Researcher: The target is a DUF3077 domain-containing protein from Pseudomonas abietaniphila, possibly a single domain of it: MVTLNEEPFLPSAALDAAEKALKNLRSCISPTQALHTSIAVEDTVKGLKLSGVITDEQAKRLYLLFETTLEIMLRDLAGKEDGPRQFP

The starting design is a 91-residue minibinder: SSEEFEAVLQELNRLVDESARELERAIARLPPYDGEELREIREEMEEIRAAIAELRRAPEPERPPMSIEILMALHRLRRHIADFIEAAEAA

Predicted structure:
Amino acid sequence: MVTLNEEPFLPSAALDAAEKALKNLRSCISPTQALHTSIAVEDTVKGLKLSGVITDEQAKRLYLLFETTLEIMLRDLAGKEDGPRQFP
Amino acid sequence: SSEEFEAVLQELNRLVDESARELERAIARLPPYDGEELREIREEMEEIRAAIAELRRAPEPERPPMSIEILMALHRLRRHIADFIEAAEAA
Repeated sequence: MVTLNEEPFLPSAALDAAEKALKNLRSCISPTQALHTSIAVEDTVKGLKLSGVITDEQAKRLYLLFETTLEIMLRDLAGKEDGPRQFP
Repeated sequence: SSEEFEAVLQELNRLVDESARELERAIARLPPYDGEELREIREEMEEIRAAIAELRRAPEPERPPMSIEILMALHRLRRHIADFIEAAEAA
């Protein structure tokens, strides 16, 4: 379960993009994949900010959400060492 | 396996090198920028390179937690570079 601080006033397109990004992160099977996916997701947030769809504050909150999600994913993936190898 | 670990080390080094190239491309096209912040970013890069060298020498039980810390540092580095570029472009 990803711990979230939802941004209650995101436009629908931004909310949809954020939910898709979280789903992509949660589906990663290796730490390296999770890092690369996180970078791509942050580029999407930057695009939303530059196009004026979200504010600077909303972008900061999304970046924090994704950093927190990445750390949780990395710790979870590393915790699976006794099974099939899935970390860097 | 040692082959998989070596691949991980090579990928980590590649990610740092990619970040360095991104930064260099950006500063070549930016208006005047904060020289102190650039020095901080370069210090972060060197710290990550040193951490990767330490990971290569680390006993196997230490490798997973060290790898996580390096990946998180790479994430923070890329964020820092992006913020630096954004700030310079807004000036």

Where do they meet?

Modeller: The binder's third helix, helped by its first, lies against helical stretches of the target and its C-terminal loop. The target offers hydrophobic Leu35, Ile39, Leu70, Leu74 and Phe87 alongside charged residues such as Glu42 and Arg85. Every structure and binding outcome here is computed, not measured.

Researcher: The first trial pairs I68V with R78F in helix 3. What happens?

Modeller: Ile68 touches the target's Leu74 and Ala78, and Arg78 its Ile39. Predicted affinity increases greatly, so this becomes the parent sequence, the best so far and the basis for further changes. In a shifted pose, Val68 meets target Leu74 and Arg75, while Phe78 spans Leu35 and Ile39. The ring plausibly suits that hydrophobic patch, but neither change can be credited alone.

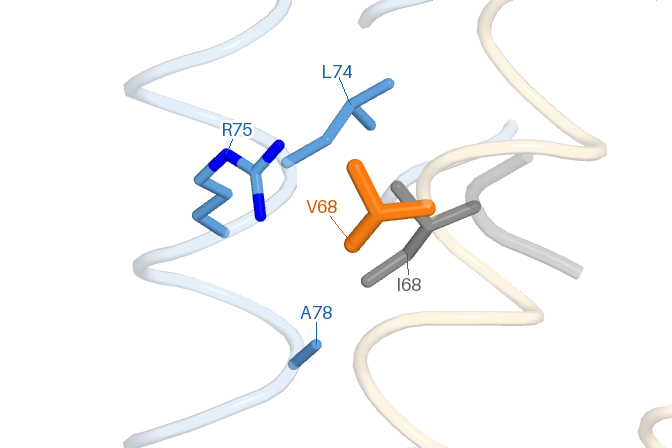
I68V beside target Leu74, Arg75 and Ala78, with the old side chain gray, the new one orange and target residues blue. Throughout, dashed lines are the polar contacts of just the one model drawn; the description keeps to bonds found in a majority of the models.

Researcher: What about A82S?

Modeller: Ala82, in helix 3, has no consistent target contact. Predicted affinity decreases, so alanine stays. Serine hydrogen-bonds to target Lys46, but the binder moves and helix 1 loses contacts with the target's loop, which may outweigh the new bond.

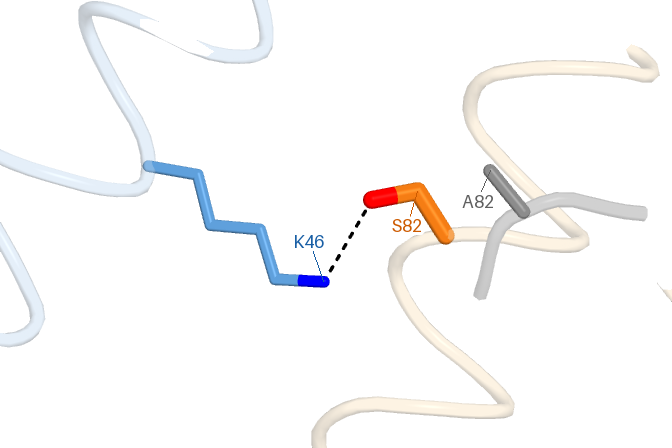
A82S with target Lys46.

Researcher: And E4K, in helix 1?

Modeller: Glu4 rests against target Pro84. The change brings a large decrease in predicted affinity and is dropped. No reliable bound arrangement emerges. Repulsion between lysine and the target's nearby Arg85 is one possible cause.

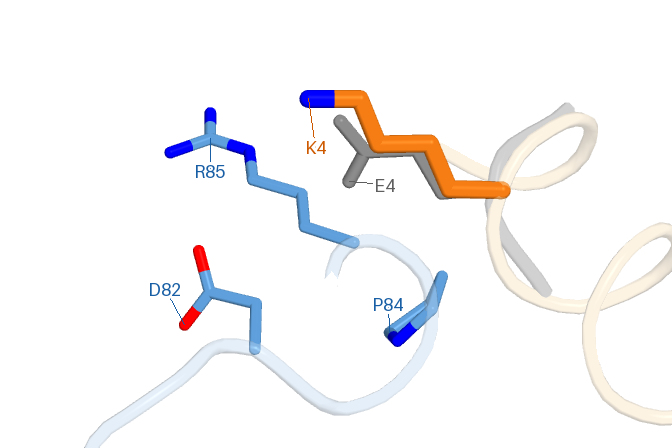
E4K overlaid on the parent's pose, with target Asp82, Pro84 and Arg85.

Researcher: What do V68G and H75Y do together?

Modeller: Val68 touches target Leu74 and Arg75. His75, also in helix 3, hydrogen-bonds to target Ser38 and Glu42 and contacts Leu35 and Leu70. Predicted affinity decreases sharply, and neither change is kept. The binder cannot be placed with confidence. Glycine may cost packing and helix stability, and tyrosine may crowd the site, but their effects cannot be separated.

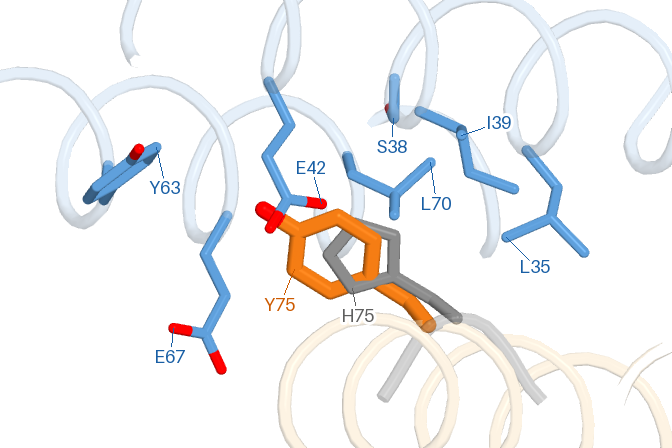
H75Y among target Leu35, Ser38, Glu42 and Leu70.

Researcher: How does R14Y fare?

Modeller: Arg14, in helix 1, has no regular partner on the target. Predicted affinity decreases greatly, so arginine remains. Tyrosine finds no partner either. The pose shifts, with binder Glu11 leaving target Pro88 and His75 losing packing against target Leu35 and Ser38. The contacts don't explain why.

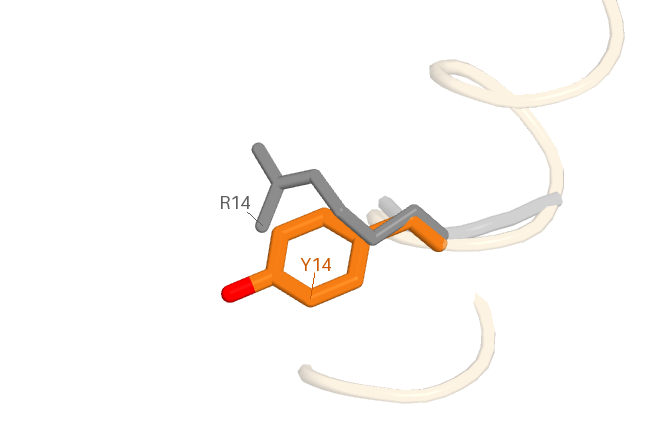
R14Y, with the parent binder overlaid on the variant's pose.

Researcher: What about L71D, in helix 3?

Modeller: Leu71 lies against the target's Leu74 and Phe87. There is a large increase in predicted affinity, and Asp71 joins the parent sequence. It touches target Leu35 and Leu74 and forms a salt bridge with Arg85. Binder Val8 also reaches Arg85, and binder Arg79 pairs with target Asp43. A short acidic side chain probably helps secure the target's loop through that arginine.

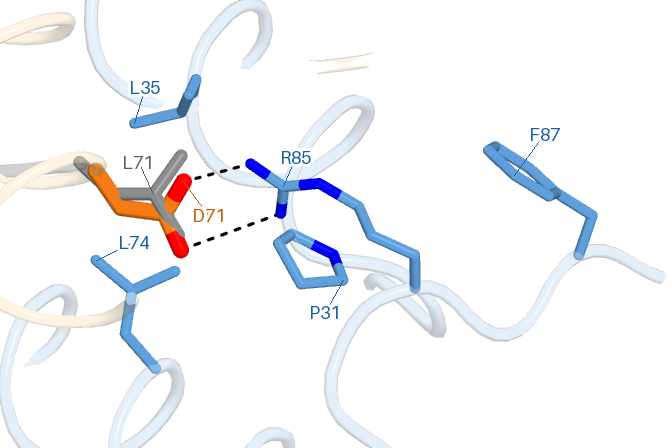
L71D with target Leu35, Leu74, Arg85 and Phe87.

Researcher: And H75N combined with F78H?

Modeller: His75 bonds to target Ser38 and Glu42 and touches Leu70, while Phe78 covers target Leu35 and Ile39. Predicted affinity decreases, and the pair is discarded. The binder adopts a different pose near the target's N-terminus: Asn75 hydrogen-bonds to the backbone of target Phe9 and Leu10, and His78 touches target Leu4. Together the changes seem to remove the fit to the original site.

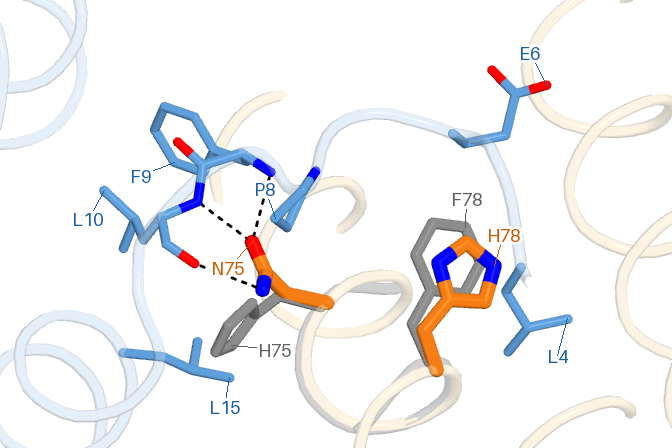
H75N and F78H with target Leu4, Pro8, Phe9, Leu10 and Leu15, the parent binder overlaid on the variant's pose.

Researcher: What does H75R do?

Modeller: It replaces that same histidine between target Ser38, Glu42 and Leu70. Predicted affinity decreases steeply, so His75 stays. Arginine keeps the Ser38 bond, makes a salt bridge with Glu42 and touches Glu67 and Leu70, so the local contacts don't explain the result. Binder Asp83 does lose its salt bridge to target Lys46; perhaps the longer side chain disturbs the helix's fit.

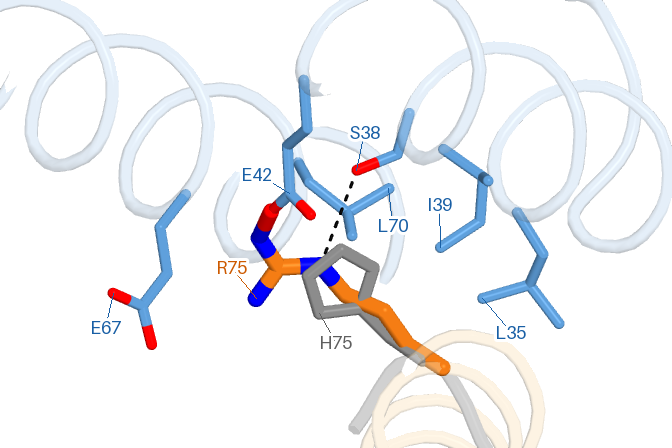
H75R with target Ser38, Glu42, Glu67 and Leu70.

Researcher: And E60R?

Modeller: Glu60, early in helix 3, makes no lasting target contact. Predicted affinity increases, and Arg60 enters the parent sequence. It lies against the target's terminal Pro88 and hydrogen-bonds to its backbone, while binder Glu4 and Phe5 gain loop contacts. A long, positive hydrogen-bond donor probably suits this chain end better than an acid.

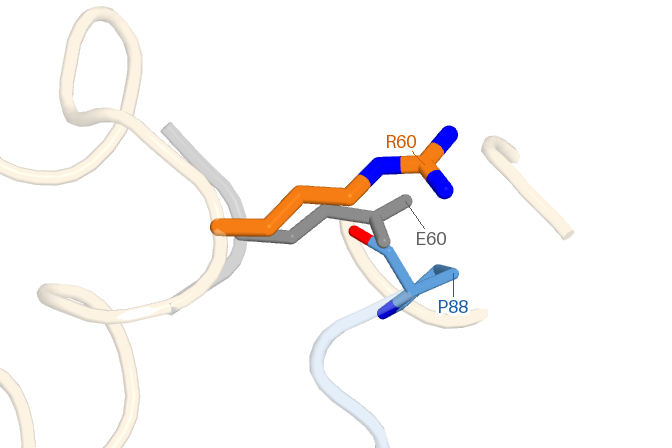
E60R with target Pro88.

Researcher: What about L74M, in the same helix?

Modeller: The binder's Leu74 touches target Leu35. Predicted affinity is essentially unchanged, and leucine is retained. Methionine makes the same contact, suggesting that either hydrophobic side chain serves.

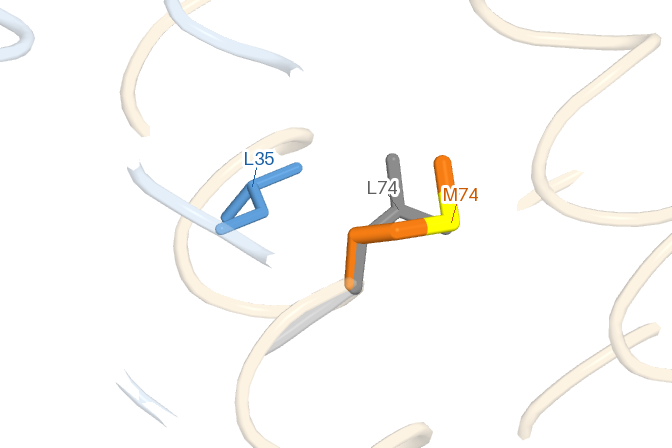
L74M with target Leu35.

Researcher: How does D71F turn out?

Modeller: Asp71 touches target Leu74 and pairs with Arg85. A large decrease in predicted affinity follows, so the change is dropped. Phenylalanine contacts target Pro31, Leu35, Leu74 and Pro88, but the pose shifts and helix 1 trades loop contacts for target Leu35 and His36. Extra hydrophobic contact apparently cannot replace the salt bridge.

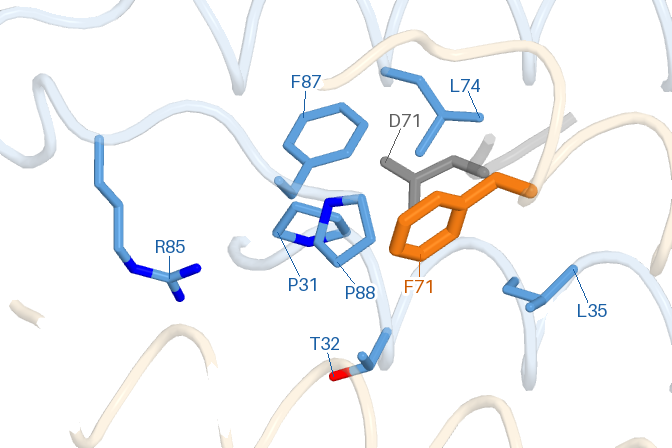
D71F with target Pro31, Leu35, Leu74, Arg85 and Pro88.

Researcher: And D71E?

Modeller: This lengthens the acid facing target Leu74 and Arg85 by one carbon. Predicted affinity decreases greatly, and Asp71 remains. Glutamate still touches Leu74 but lacks the salt bridge, and helix 1 again loses loop contacts as the pose moves. Length seems to matter as well as charge.

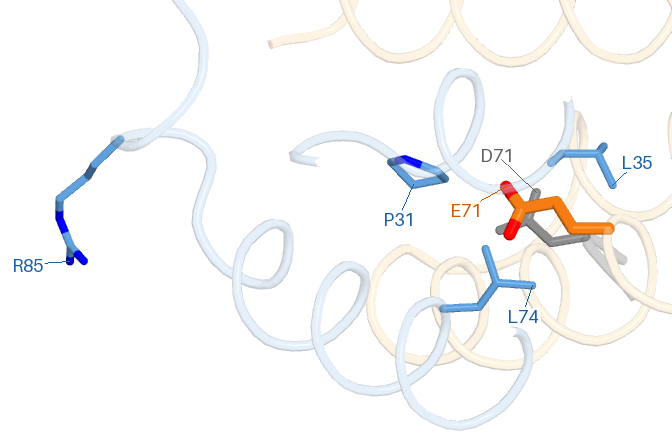
D71E with target Pro31, Leu35, Leu74 and Arg85.

Researcher: What happens with M72R, next door?

Modeller: Met72 nestles among target Glu67, Leu70, Glu71 and Leu74. Predicted affinity decreases sharply, so methionine stays. There is no dependable pose to inspect, but placing a charge against the leucines probably costs more than the glutamates can repay.

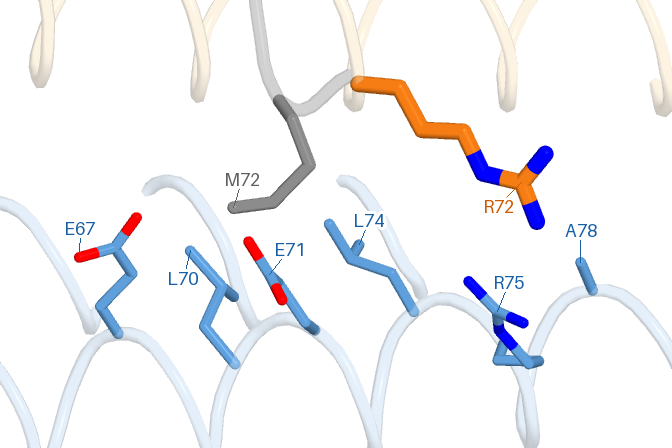
M72R with target Glu67, Leu70, Glu71 and Leu74.

Researcher: And R79L?

Modeller: Arg79, in helix 3, touches target Ile39 and forms salt bridges with Glu42 and Asp43, though it sits near the positive Lys46. The decrease in predicted affinity is large, and arginine is kept. The variant's placement is uncertain. Leucine cannot pair with the acids, which likely matters more than relieving any repulsion.

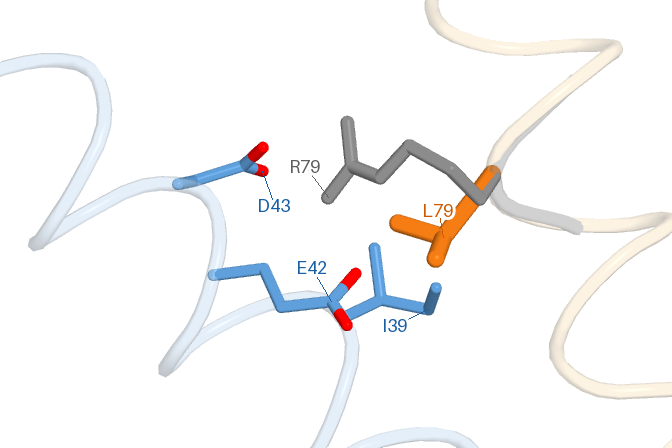
R79L overlaid on the parent's pose, with target Ile39, Glu42 and Asp43.

Researcher: What about D83R, a turn further along?

Modeller: Asp83 forms a salt bridge with target Lys46. Predicted affinity decreases greatly, so aspartate stays. Arg83 has no stable partner, binder Arg79 swaps target Asp43 for Glu67, and Phe78 loses target Leu35 and His36. Reversing the charge near Lys46 may unsettle this whole stretch.

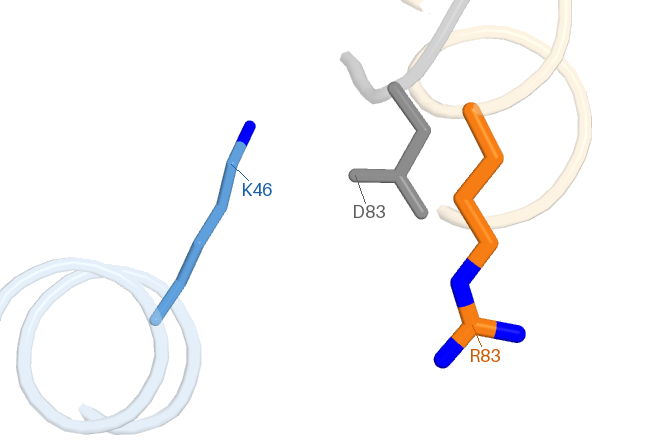
D83R with target Lys46.

Researcher: How does P64A fare?

Modeller: Pro64, early in helix 3, sits against target Phe87. Predicted affinity decreases, and proline is retained. Alanine only grazes target Ala78, while binder Phe5, Arg63 and Ser67 each lose a loop interaction. Alanine usually favors helices, but proline's shape may seat the target's loop better.

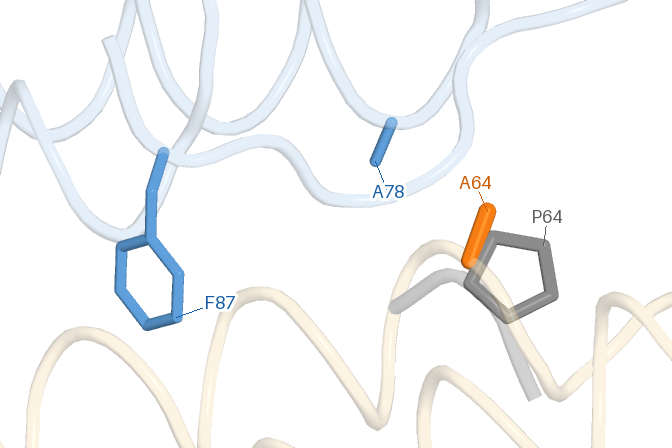
P64A with target Ala78 and Phe87.

Researcher: And E86A?

Modeller: Glu86, late in helix 3, pairs with target Lys46. Predicted affinity stays about level, and the parent sequence stands. Alanine scarcely reaches Lys46. The salt bridge may be dispensable because binder Asp83 also pairs with that lysine.

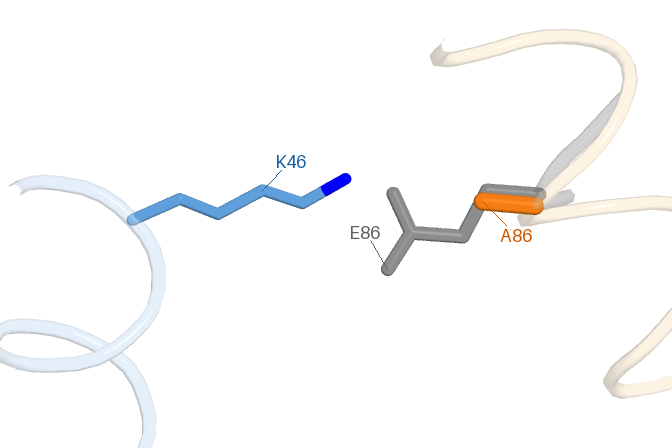
E86A with target Lys46.

Researcher: Which design is best overall?

Modeller: The one carrying E60R, I68V, L71D and R78F, with a confidently modelled interface and a large increase in predicted affinity over the start: SSEEFEAVLQELNRLVDESARELERAIARLPPYDGEELREIREEMEEIRAAIAELRRAPRPERPPMSVEIDMALHRLFRHIADFIEAAEAA

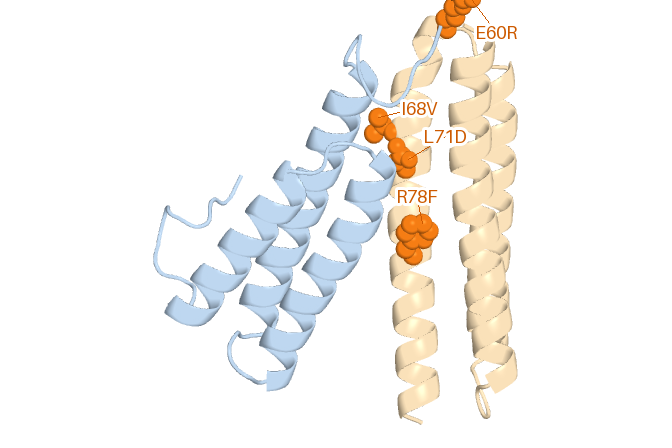
The final complex, with the target pale blue, the binder pale orange and side chains that differ from the start as orange spheres.

Researcher: What does this target want from a binder?

Modeller: The predictions favor a helix that engages both the target's helices and its C-terminal loop. For the loop, they favor a short acid, Asp71, facing target Arg85, along with Pro64 against Phe87 and Arg60 reaching Pro88. For the target's leucines and Ile39, they favor hydrophobic binder residues: Met72, leucine or methionine at 74, and Val68 with Phe78, whose benefit is seen only as a pair. Among polar contacts, they favor His75 at target Ser38 and Glu42, Arg79 at target Glu42 and Asp43, and Asp83 at target Lys46, whereas binder position 86 tolerates alanine.

They disfavor reversing the binder's charge at 4 or 83, arginine at 72 or 75, leucine at 79, and glutamate or phenylalanine at 71. Tyrosine at 14 and serine at 82 are also disfavored, so even positions without a regular target contact need care.